# Mutating a nanobody against a bacterial amidase

Target, a bacterial N-acetylmuramoyl-L-alanine amidase: MKIGIDPGHGMANRKAGVFDPGAVHTPSHPPLFEADVVLEYGLALKERLRSGSFEVFITRQDSQTPTPLSQRAQRVKEAGSDILISLHLNASDNPAAQGVEVIYNRDNSKPLAQLIQDRLVRTTHFRDRGIKNRPELAVLKFTGPAVLIELGFISNEHDRNTLLEAEVREAINDAIVDALDEFIQSRQAIPAHMA

Starting nanobody: QVQLVESGGGSVQAGGSLRLSCAASGVTSSIVLMGWFRQAPGKQREFVAAIVTVDDRTYYADSVKGRFTITRDNAKNTMYLQMDSLKPEDTAVYYCNAHTFGRRGTRYEYWGQGTQVTVSS

A model of the two together, with the target as the first chain:
Amino acid sequence: MKIGIDPGHGMANRKAGVFDPGAVHTPSHPPLFEADVVLEYGLALKERLRSGSFEVFITRQDSQTPTPLSQRAQRVKEAGSDILISLHLNASDNPAAQGVEVIYNRDNSKPLAQLIQDRLVRTTHFRDRGIKNRPELAVLKFTGPAVLIELGFISNEHDRNTLLEAEVREAINDAIVDALDEFIQSRQAIPAHMA
Amino acid sequence: QVQLVESGGGSVQAGGSLRLSCAASGVTSSIVLMGWFRQAPGKQREFVAAIVTVDDRTYYADSVKGRFTITRDNAKNTMYLQMDSLKPEDTAVYYCNAHTFGRRGTRYEYWGQGTQVTVSS
Repeated sequence: MKIGIDPGHGMANRKAGVFDPGAVHTPSHPPLFEADVVLEYGLALKERLRSGSFEVFITRQDSQTPTPLSQRAQRVKEAGSDILISLHLNASDNPAAQGVEVIYNRDNSKPLAQLIQDRLVRTTHFRDRGIKNRPELAVLKFTGPAVLIELGFISNEHDRNTLLEAEVREAINDAIVDALDEFIQSRQAIPAHMA
Repeated sequence: QVQLVESGGGSVQAGGSLRLSCAASGVTSSIVLMGWFRQAPGKQREFVAAIVTVDDRTYYADSVKGRFTITRDNAKNTMYLQMDSLKPEDTAVYYCNAHTFGRRGTRYEYWGQGTQVTVSS
């Protein structure tokens, strides 16, 4: 089983040669970039998956590798990945907006989205925003199971500070791997009518 | 490798308006985030507004929301701060700021020399 990890944003995401920081928290100095946070989560998730005997593809491993938004799903597919996990942070003009949500497109992804959402809420105690269907998202055009995780709001002080703790990152990534294990096991069931 | 030059500061009565400009030169394609900070006498420098160069998304300090508007003209490599409904509390030196990414991923920060804004009652 091969997992494609997609840390959102970064170099050339929206425009060739231009770094896309994603959402930004500007009162901190230096400013905090979504692209940096999700890269750190993605690299840690890669190592956690490899220790669990998964093969892993990751769309970017640094801040310089060009990773156009329009190419992410295809690169994950061309790498032979079975499942796509995209990592993001949410943002709002309202600093009180908070919580975790998992976004999906295809029906094959809805059970995975729900498993991840449930485990992340239990792990973080963040507000449960539920799962959302958003077929317009380019990365979710991947034809296998695919989700986009909004880990929390960079614009919310509690979510932001919690997500920056290394122990929380490890717990979140453990929860994602546990959800993947459960999802993969459930897909191996044979319908009773096949005899 | 980026230089920032502010202009547009001056004196105005409370309720008035000013427009600040920050012209960027050098390796301007490396700029990721531009912004304004201000420092009043005897106070620490504080964030005012920022704009993300990839999509012109904007951020504002609560004290200026609804009164100040940050914009950018990519063709001229110039950022603007439109300041409306000015208050005496807005009196400060305003600094242009930029964050860049170099070829090896190193992030650099640049500051202008500042421009004085004085709002009299």

The site was mostly loop: the target's stretch from Arg14 to Phe33, with helical Asp36 and, farther along, Ser63 and Gln64. Numbering runs sequentially along each chain, not by an antibody scheme. All structures and binding effects here were computed, and none were measured.

Each variant was built on the baseline, the best design so far. Mutated residues are always the nanobody's, and the partners they touch are the target's.

## 1. Positions 32 and 53

Valine 32 to histidine in CDR1 was paired with threonine 53 to arginine in CDR2. Val32 had packed against Phe19, Pro21 and Phe33; Thr53 had no steady partner. The predicted loss was large. The nanobody shifted, putting His32 against Glu182 and Ser186, while Arg53 formed salt bridges with Asp118 and Glu182. A polar ring may have suited the hydrophobic patch poorly, or the new charge may have favored another surface.

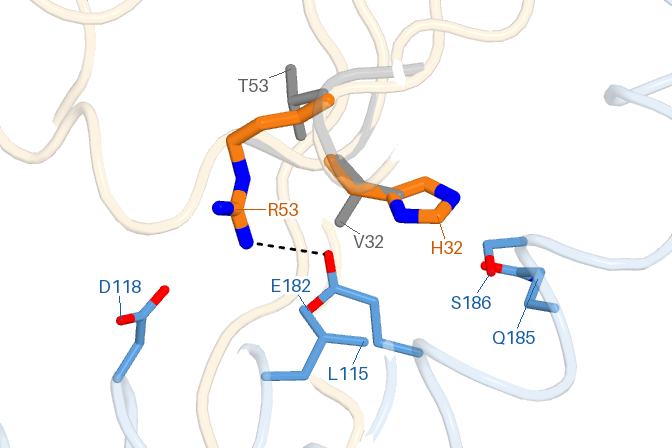
Valine 32 to histidine and threonine 53 to arginine near target Asp118, Glu182 and Ser186, with the old binder laid onto the new pose (old side chains gray, new orange, target blue). Here and below, any dashes link polar atoms that lie close in one sampled model; a bond that most other predictions lack is treated as absent in the text.

## 2. Position 104

The mutation was arginine 104 to threonine, in CDR3, where the backbone had hydrogen-bonded to Gln64. Predicted binding was essentially unchanged, and the baseline stayed. Threonine kept that bond, which probably explains why the side chain mattered little.

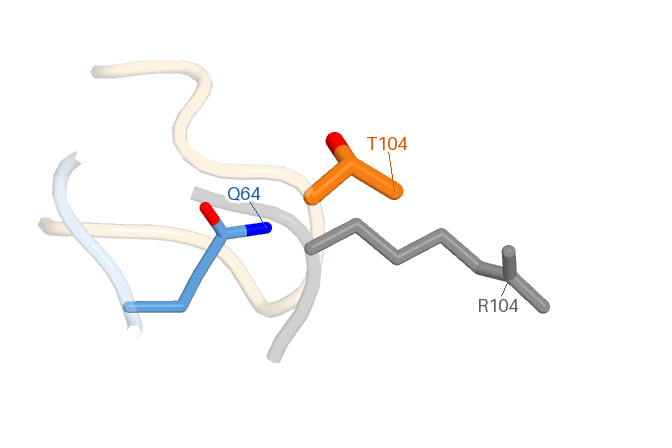
Arginine 104 to threonine beside target Gln64.

## 3. Positions 54 and 109

This variant combined valine 54 to phenylalanine (CDR2) and glutamate 109 to leucine (CDR3). Val54 had rested on Arg14, Val18 and Asp20, its backbone bonded to Lys15, and Glu109 had hydrogen-bonded to His29. The variant was predicted to bind much more weakly. Phe54 kept the packing but lost the backbone bond, and nonpolar Leu109 only grazed His29. Either loss could have contributed.

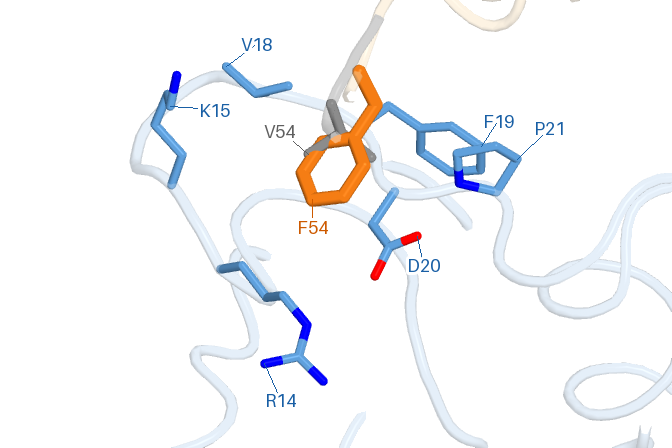
Valine 54 to phenylalanine among target Arg14, Lys15, Val18 and Asp20.

## 4. Positions 99 and 101

CDR3 received histidine 99 to tyrosine and phenylalanine 101 to tyrosine. His99 had lain against Pro31, and Phe101 against Phe19 and Ser63. The pair was predicted to stabilize the complex and became the baseline. Tyr99 added a hydrogen bond to His29, while Tyr101 reached the target's Phe33 and bonded to Asp36. Adding polar contacts while keeping ring packing plausibly helped, though neither mutation was isolated.

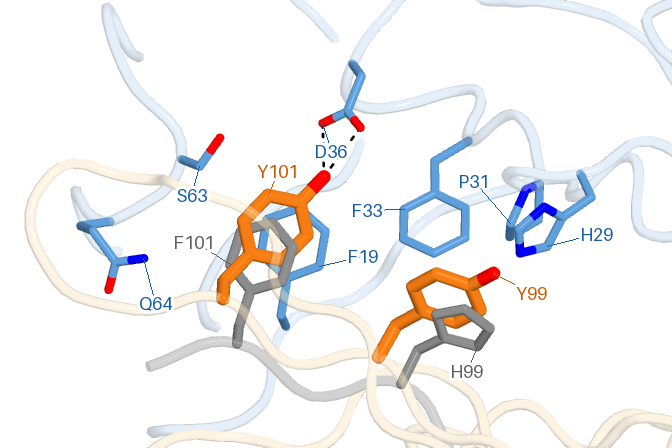
Histidine 99 and phenylalanine 101 to tyrosine, with target Phe19, His29, Pro31, Phe33 and Asp36.

## 5. Positions 57 and 99

Arginine 57 to glycine (CDR2) accompanied tyrosine 99 to phenylalanine. Arg57 had bonded to the Gly22 backbone while sitting near the like-charged Arg14; Tyr99 had engaged His29 and Pro31. The result was a predicted loss. Gly57 made no lasting contact, and Phe99 kept Pro31 but lacked the hydroxyl for His29. The missing hydrogen bonds, or glycine's flexibility, may have outweighed any relief of repulsion.

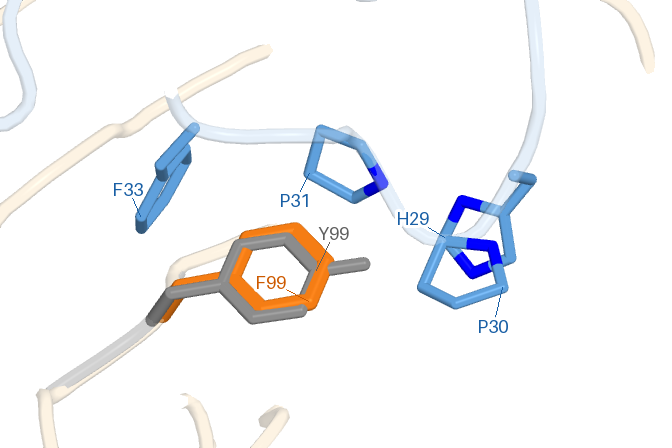
Tyrosine 99 to phenylalanine near target His29 and Pro31.

## 6. Positions 55 and 109

Aspartate 55 to serine (CDR2) came with glutamate 109 to aspartate. Asp55 had formed a salt bridge with Arg14, and Glu109 had packed and hydrogen-bonded against His29. This variant was predicted to bind more tightly, and both mutations were carried forward. Ser55 hardly reached Arg14, but the shorter Asp109 still bonded to His29. Elsewhere, the nanobody's Arg57 lost both its Gly22 bond and its closeness to Arg14, and its Tyr59 bonded to the Val24 backbone. This resettling may have offset the lost salt bridge.

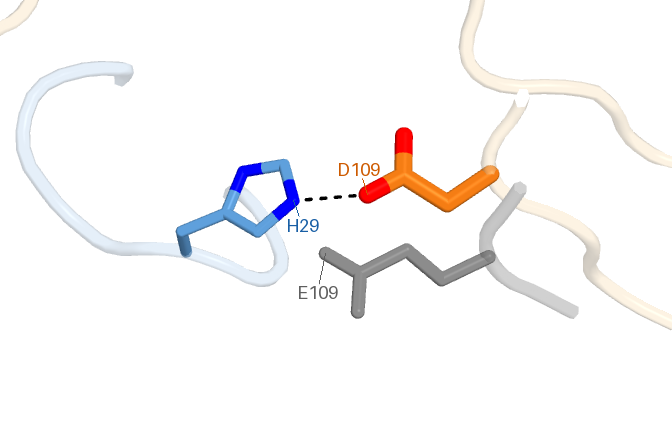
Glutamate 109 to aspartate beside target His29.

## 7. Positions 32 and 109

Next came valine 32 to leucine and aspartate 109 to glycine, replacing residues that had met the Phe19, Pro21 and Phe33 patch and His29, respectively. Together they were predicted to destabilize the complex severely. Leu32 lost Pro21, and Gly109 had no steady contact. Leucine's shape may have fitted less well, and glycine offered no side chain for His29.

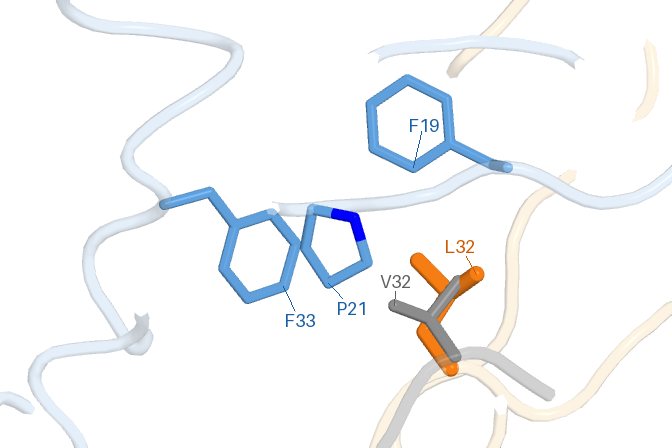
Valine 32 to leucine against target Phe19, Pro21 and Phe33.

## 8. Positions 33 and 104

Leucine 33 to phenylalanine (CDR1) was combined with arginine 104 to glutamine. Leu33 had packed on Thr26 and Pro31, while Arg104 by now only brushed Gln64, as glutamine would. A large predicted loss followed. The new ring additionally reached Val24 and the target's Phe33, which the nanobody's Tyr99 stopped touching. Crowding is a possible cause, but the contacts alone did not explain the drop.

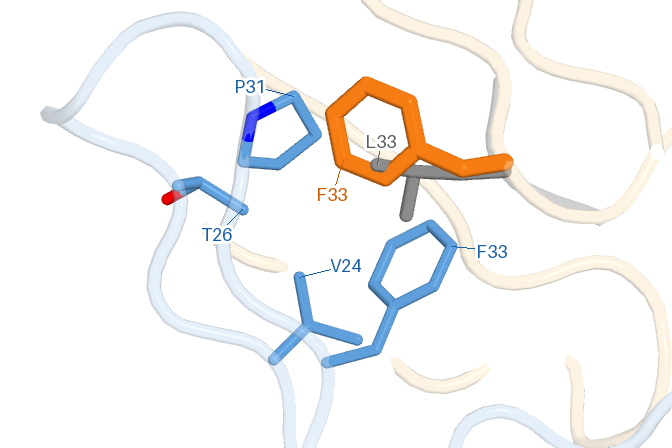
Leucine 33 to phenylalanine among target Val24, Thr26, Pro31 and Phe33.

## 9. Positions 50 and 54

The mutations were alanine 50 to serine and valine 54 to leucine, both in CDR2. Ala50 had skimmed Thr26, and Val54 had packed on Arg14, Val18 and Asp20. Predicted binding became much weaker. Ser50 hydrogen-bonded to Thr26 and Leu54 kept valine's partners, but the nanobody's Tyr59 lost its Val24 bond. The larger side chains may have displaced the loop.

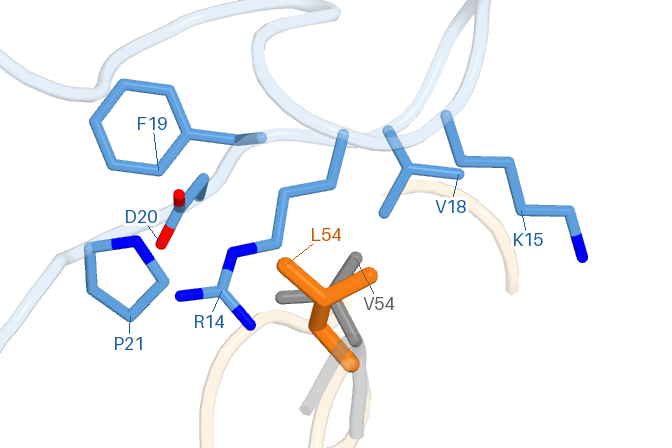
Valine 54 to leucine near target Arg14, Val18 and Asp20.

## 10. Positions 52 and 54

Valine 52 to isoleucine (CDR2) joined valine 54 to tyrosine. Val52 had covered Pro21, next to Val54's contacts with Arg14, Val18 and Asp20. The model predicted strong destabilization. Ile52 added Val24 and Tyr54 retained the old partners, yet the nanobody's Tyr59 again lost its bond and its Leu33 left Thr26. Extra bulk seemed to disturb neighboring contacts.

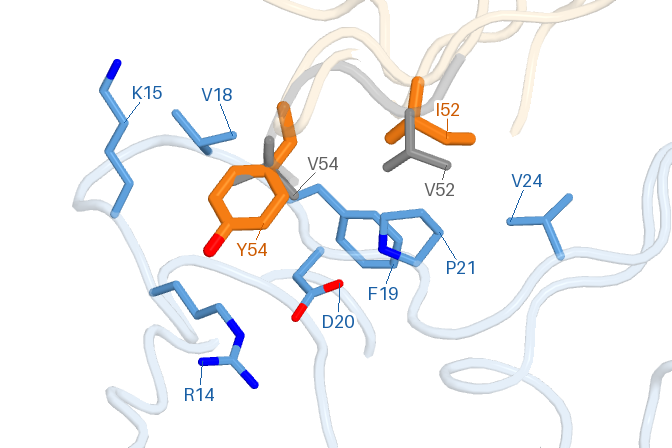
Valine 52 to isoleucine and valine 54 to tyrosine, with target Arg14, Val18, Asp20, Pro21 and Val24.

## 11. Positions 52 and 59

This variant carried valine 52 to phenylalanine and tyrosine 59 to valine. Val52 had touched Pro21; Tyr59, in CDR2, had packed on Val24 and Thr26 and bonded to the Val24 backbone. The predicted loss was severe, and no reliable binding arrangement emerged. Any explanation is therefore tentative, although valine could not have supplied tyrosine's side-chain hydrogen bond.

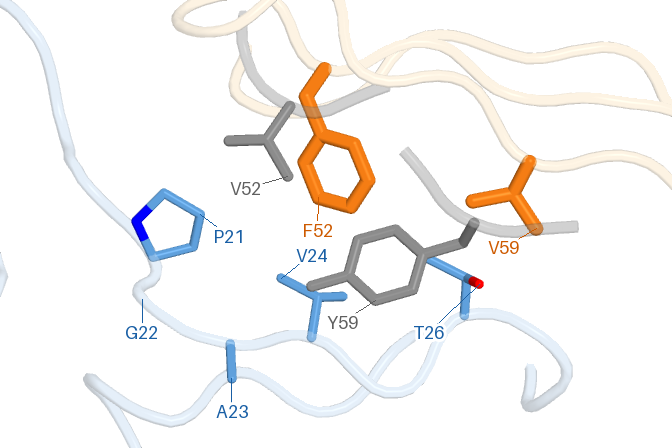
Valine 52 to phenylalanine and tyrosine 59 to valine near target Pro21, Val24 and Thr26.

## 12. Positions 59 and 107

Tyrosine 59 to histidine was paired with arginine 107 to isoleucine (CDR3). Tyr59 had held Val24 and Thr26, and Arg107 had formed a salt bridge with Asp36. The variant was predicted to bind more weakly. His59 kept only Thr26, and Ile107 lay against the target's Phe33. That packing apparently did not repay the lost polar contacts.

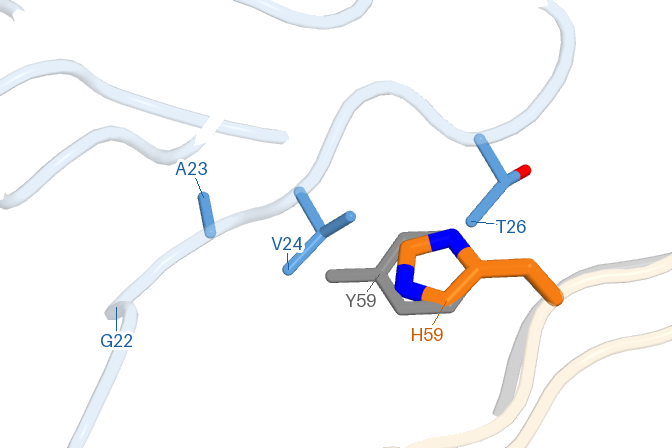
Tyrosine 59 to histidine beside target Val24 and Thr26.

## 13. Positions 54 and 59

Valine 54 to alanine and tyrosine 59 to alanine trimmed the side chains facing Arg14, Val18 and Asp20, and Val24 and Thr26, respectively. This brought a large predicted loss. Ala54 retained only Asp20 and Ala59 scarcely met Thr26, suggesting that methyl groups left these surfaces underfilled.

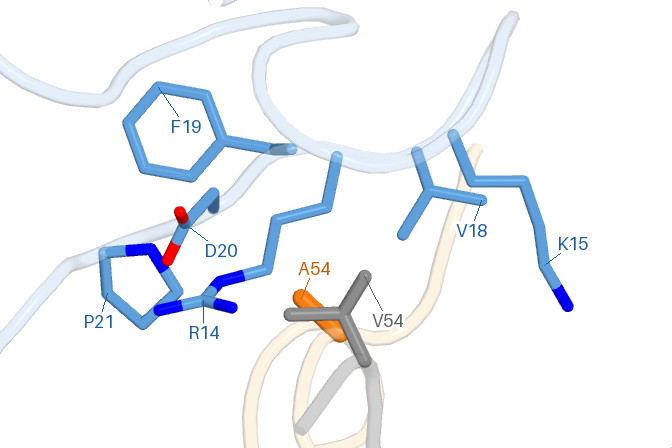
Valine 54 to alanine near target Arg14, Val18 and Asp20.

## 14. Positions 54 and 105

Valine 54 to tyrosine returned, now with glycine 105 to alanine (CDR3). Val54 had its usual Arg14, Val18 and Asp20 contacts, and Gly105 had grazed Gln64. The pair was predicted to destabilize the complex strongly. Tyr54 hydrogen-bonded to Arg14 but lost Val18, while Ala105 only brushed Ser63 and Gln64. The ring may have fitted poorly, or alanine may have restricted CDR3's backbone.

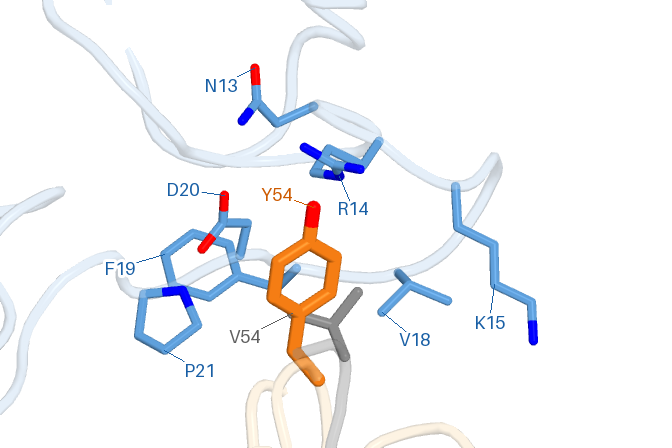
Valine 54 to tyrosine among target Arg14, Val18 and Asp20.

## 15. Position 101

Tyrosine 101 to isoleucine was made alone. In the baseline, Tyr101 had packed on Met11, Phe19 and Ser63 and bonded to the Ser63 backbone. The mutation gave a predicted gain and entered the baseline. Ile101 sat against the target's Phe19 and Phe33, while the nanobody's Arg107 bonded to Ser63 and its Arg104 backbone to Gln64. A compact hydrophobic group probably suited the aromatic patch and left Ser63 to a neighbor.

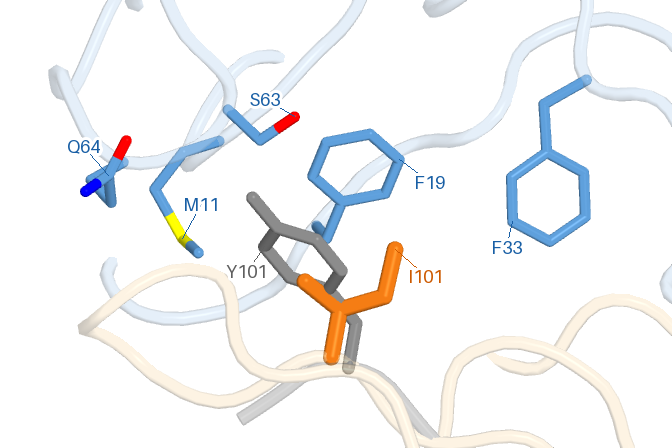
Tyrosine 101 to isoleucine near target Phe19, Phe33 and Ser63.

## 16. Positions 33 and 59

Leucine 33 to lysine came with tyrosine 59 to arginine. Leu33 had packed on Pro31, and Tyr59 had engaged Val24 and Thr26. Much weaker binding was predicted. Lys33 touched Thr26 and Pro31, while Arg59 traded tyrosine's contacts for a salt bridge with Asp93. Charged groups likely suited this uncharged stretch poorly.

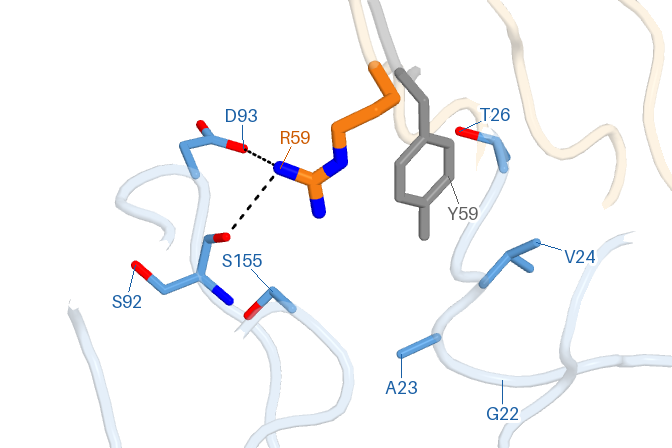
Tyrosine 59 to arginine near target Val24, Thr26 and Asp93.

## The resulting design

Variant 15 was the best overall, with a confidently modelled interface and a large predicted gain over the start. It carried aspartate 55 to serine, histidine 99 to tyrosine, phenylalanine 101 to isoleucine and glutamate 109 to aspartate.

Final sequence: QVQLVESGGGSVQAGGSLRLSCAASGVTSSIVLMGWFRQAPGKQREFVAAIVTVSDRTYYADSVKGRFTITRDNAKNTMYLQMDSLKPEDTAVYYCNAYTIGRRGTRYDYWGQGTQVTVSS

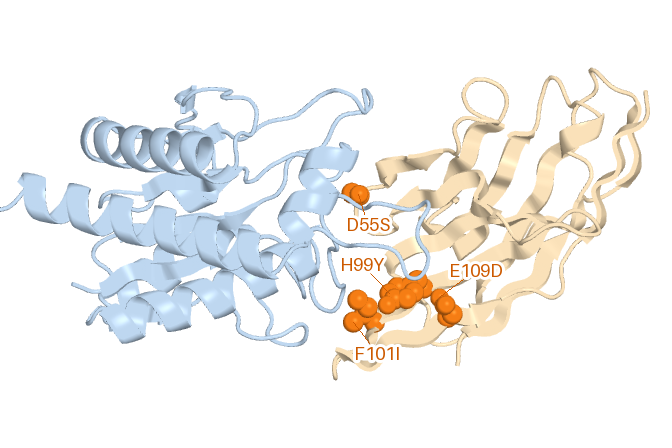
The final complex, with the target pale blue, the nanobody pale orange and side chains that differ from the start as orange spheres.

## What this target favors

The predictions favored compact hydrophobic side chains on the target's Phe19, Pro21 and Phe33, supplied by nanobody Val32, Val52 and Ile101. Nanobody Leu33 and Tyr99 covered Pro31, and framework Phe37, Phe47 and Trp111 lined the stretch from Thr26 to His29. The favored polar contacts ran from nanobody Tyr59 to the Val24 backbone, Asp109 to His29, and Arg107 to Asp36 and Ser63. Position 104 tolerated threonine, and the salt bridge from position 55 was dispensable.

The predictions argued against enlarging positions 32, 33 and 52, resizing Val54, replacing Tyr59 or removing the acid at 109. Those mutations all came in pairs, so individual blame remains uncertain. New salt bridges or extra contacts did not yield a predicted gain when they came at the expense of this close fit.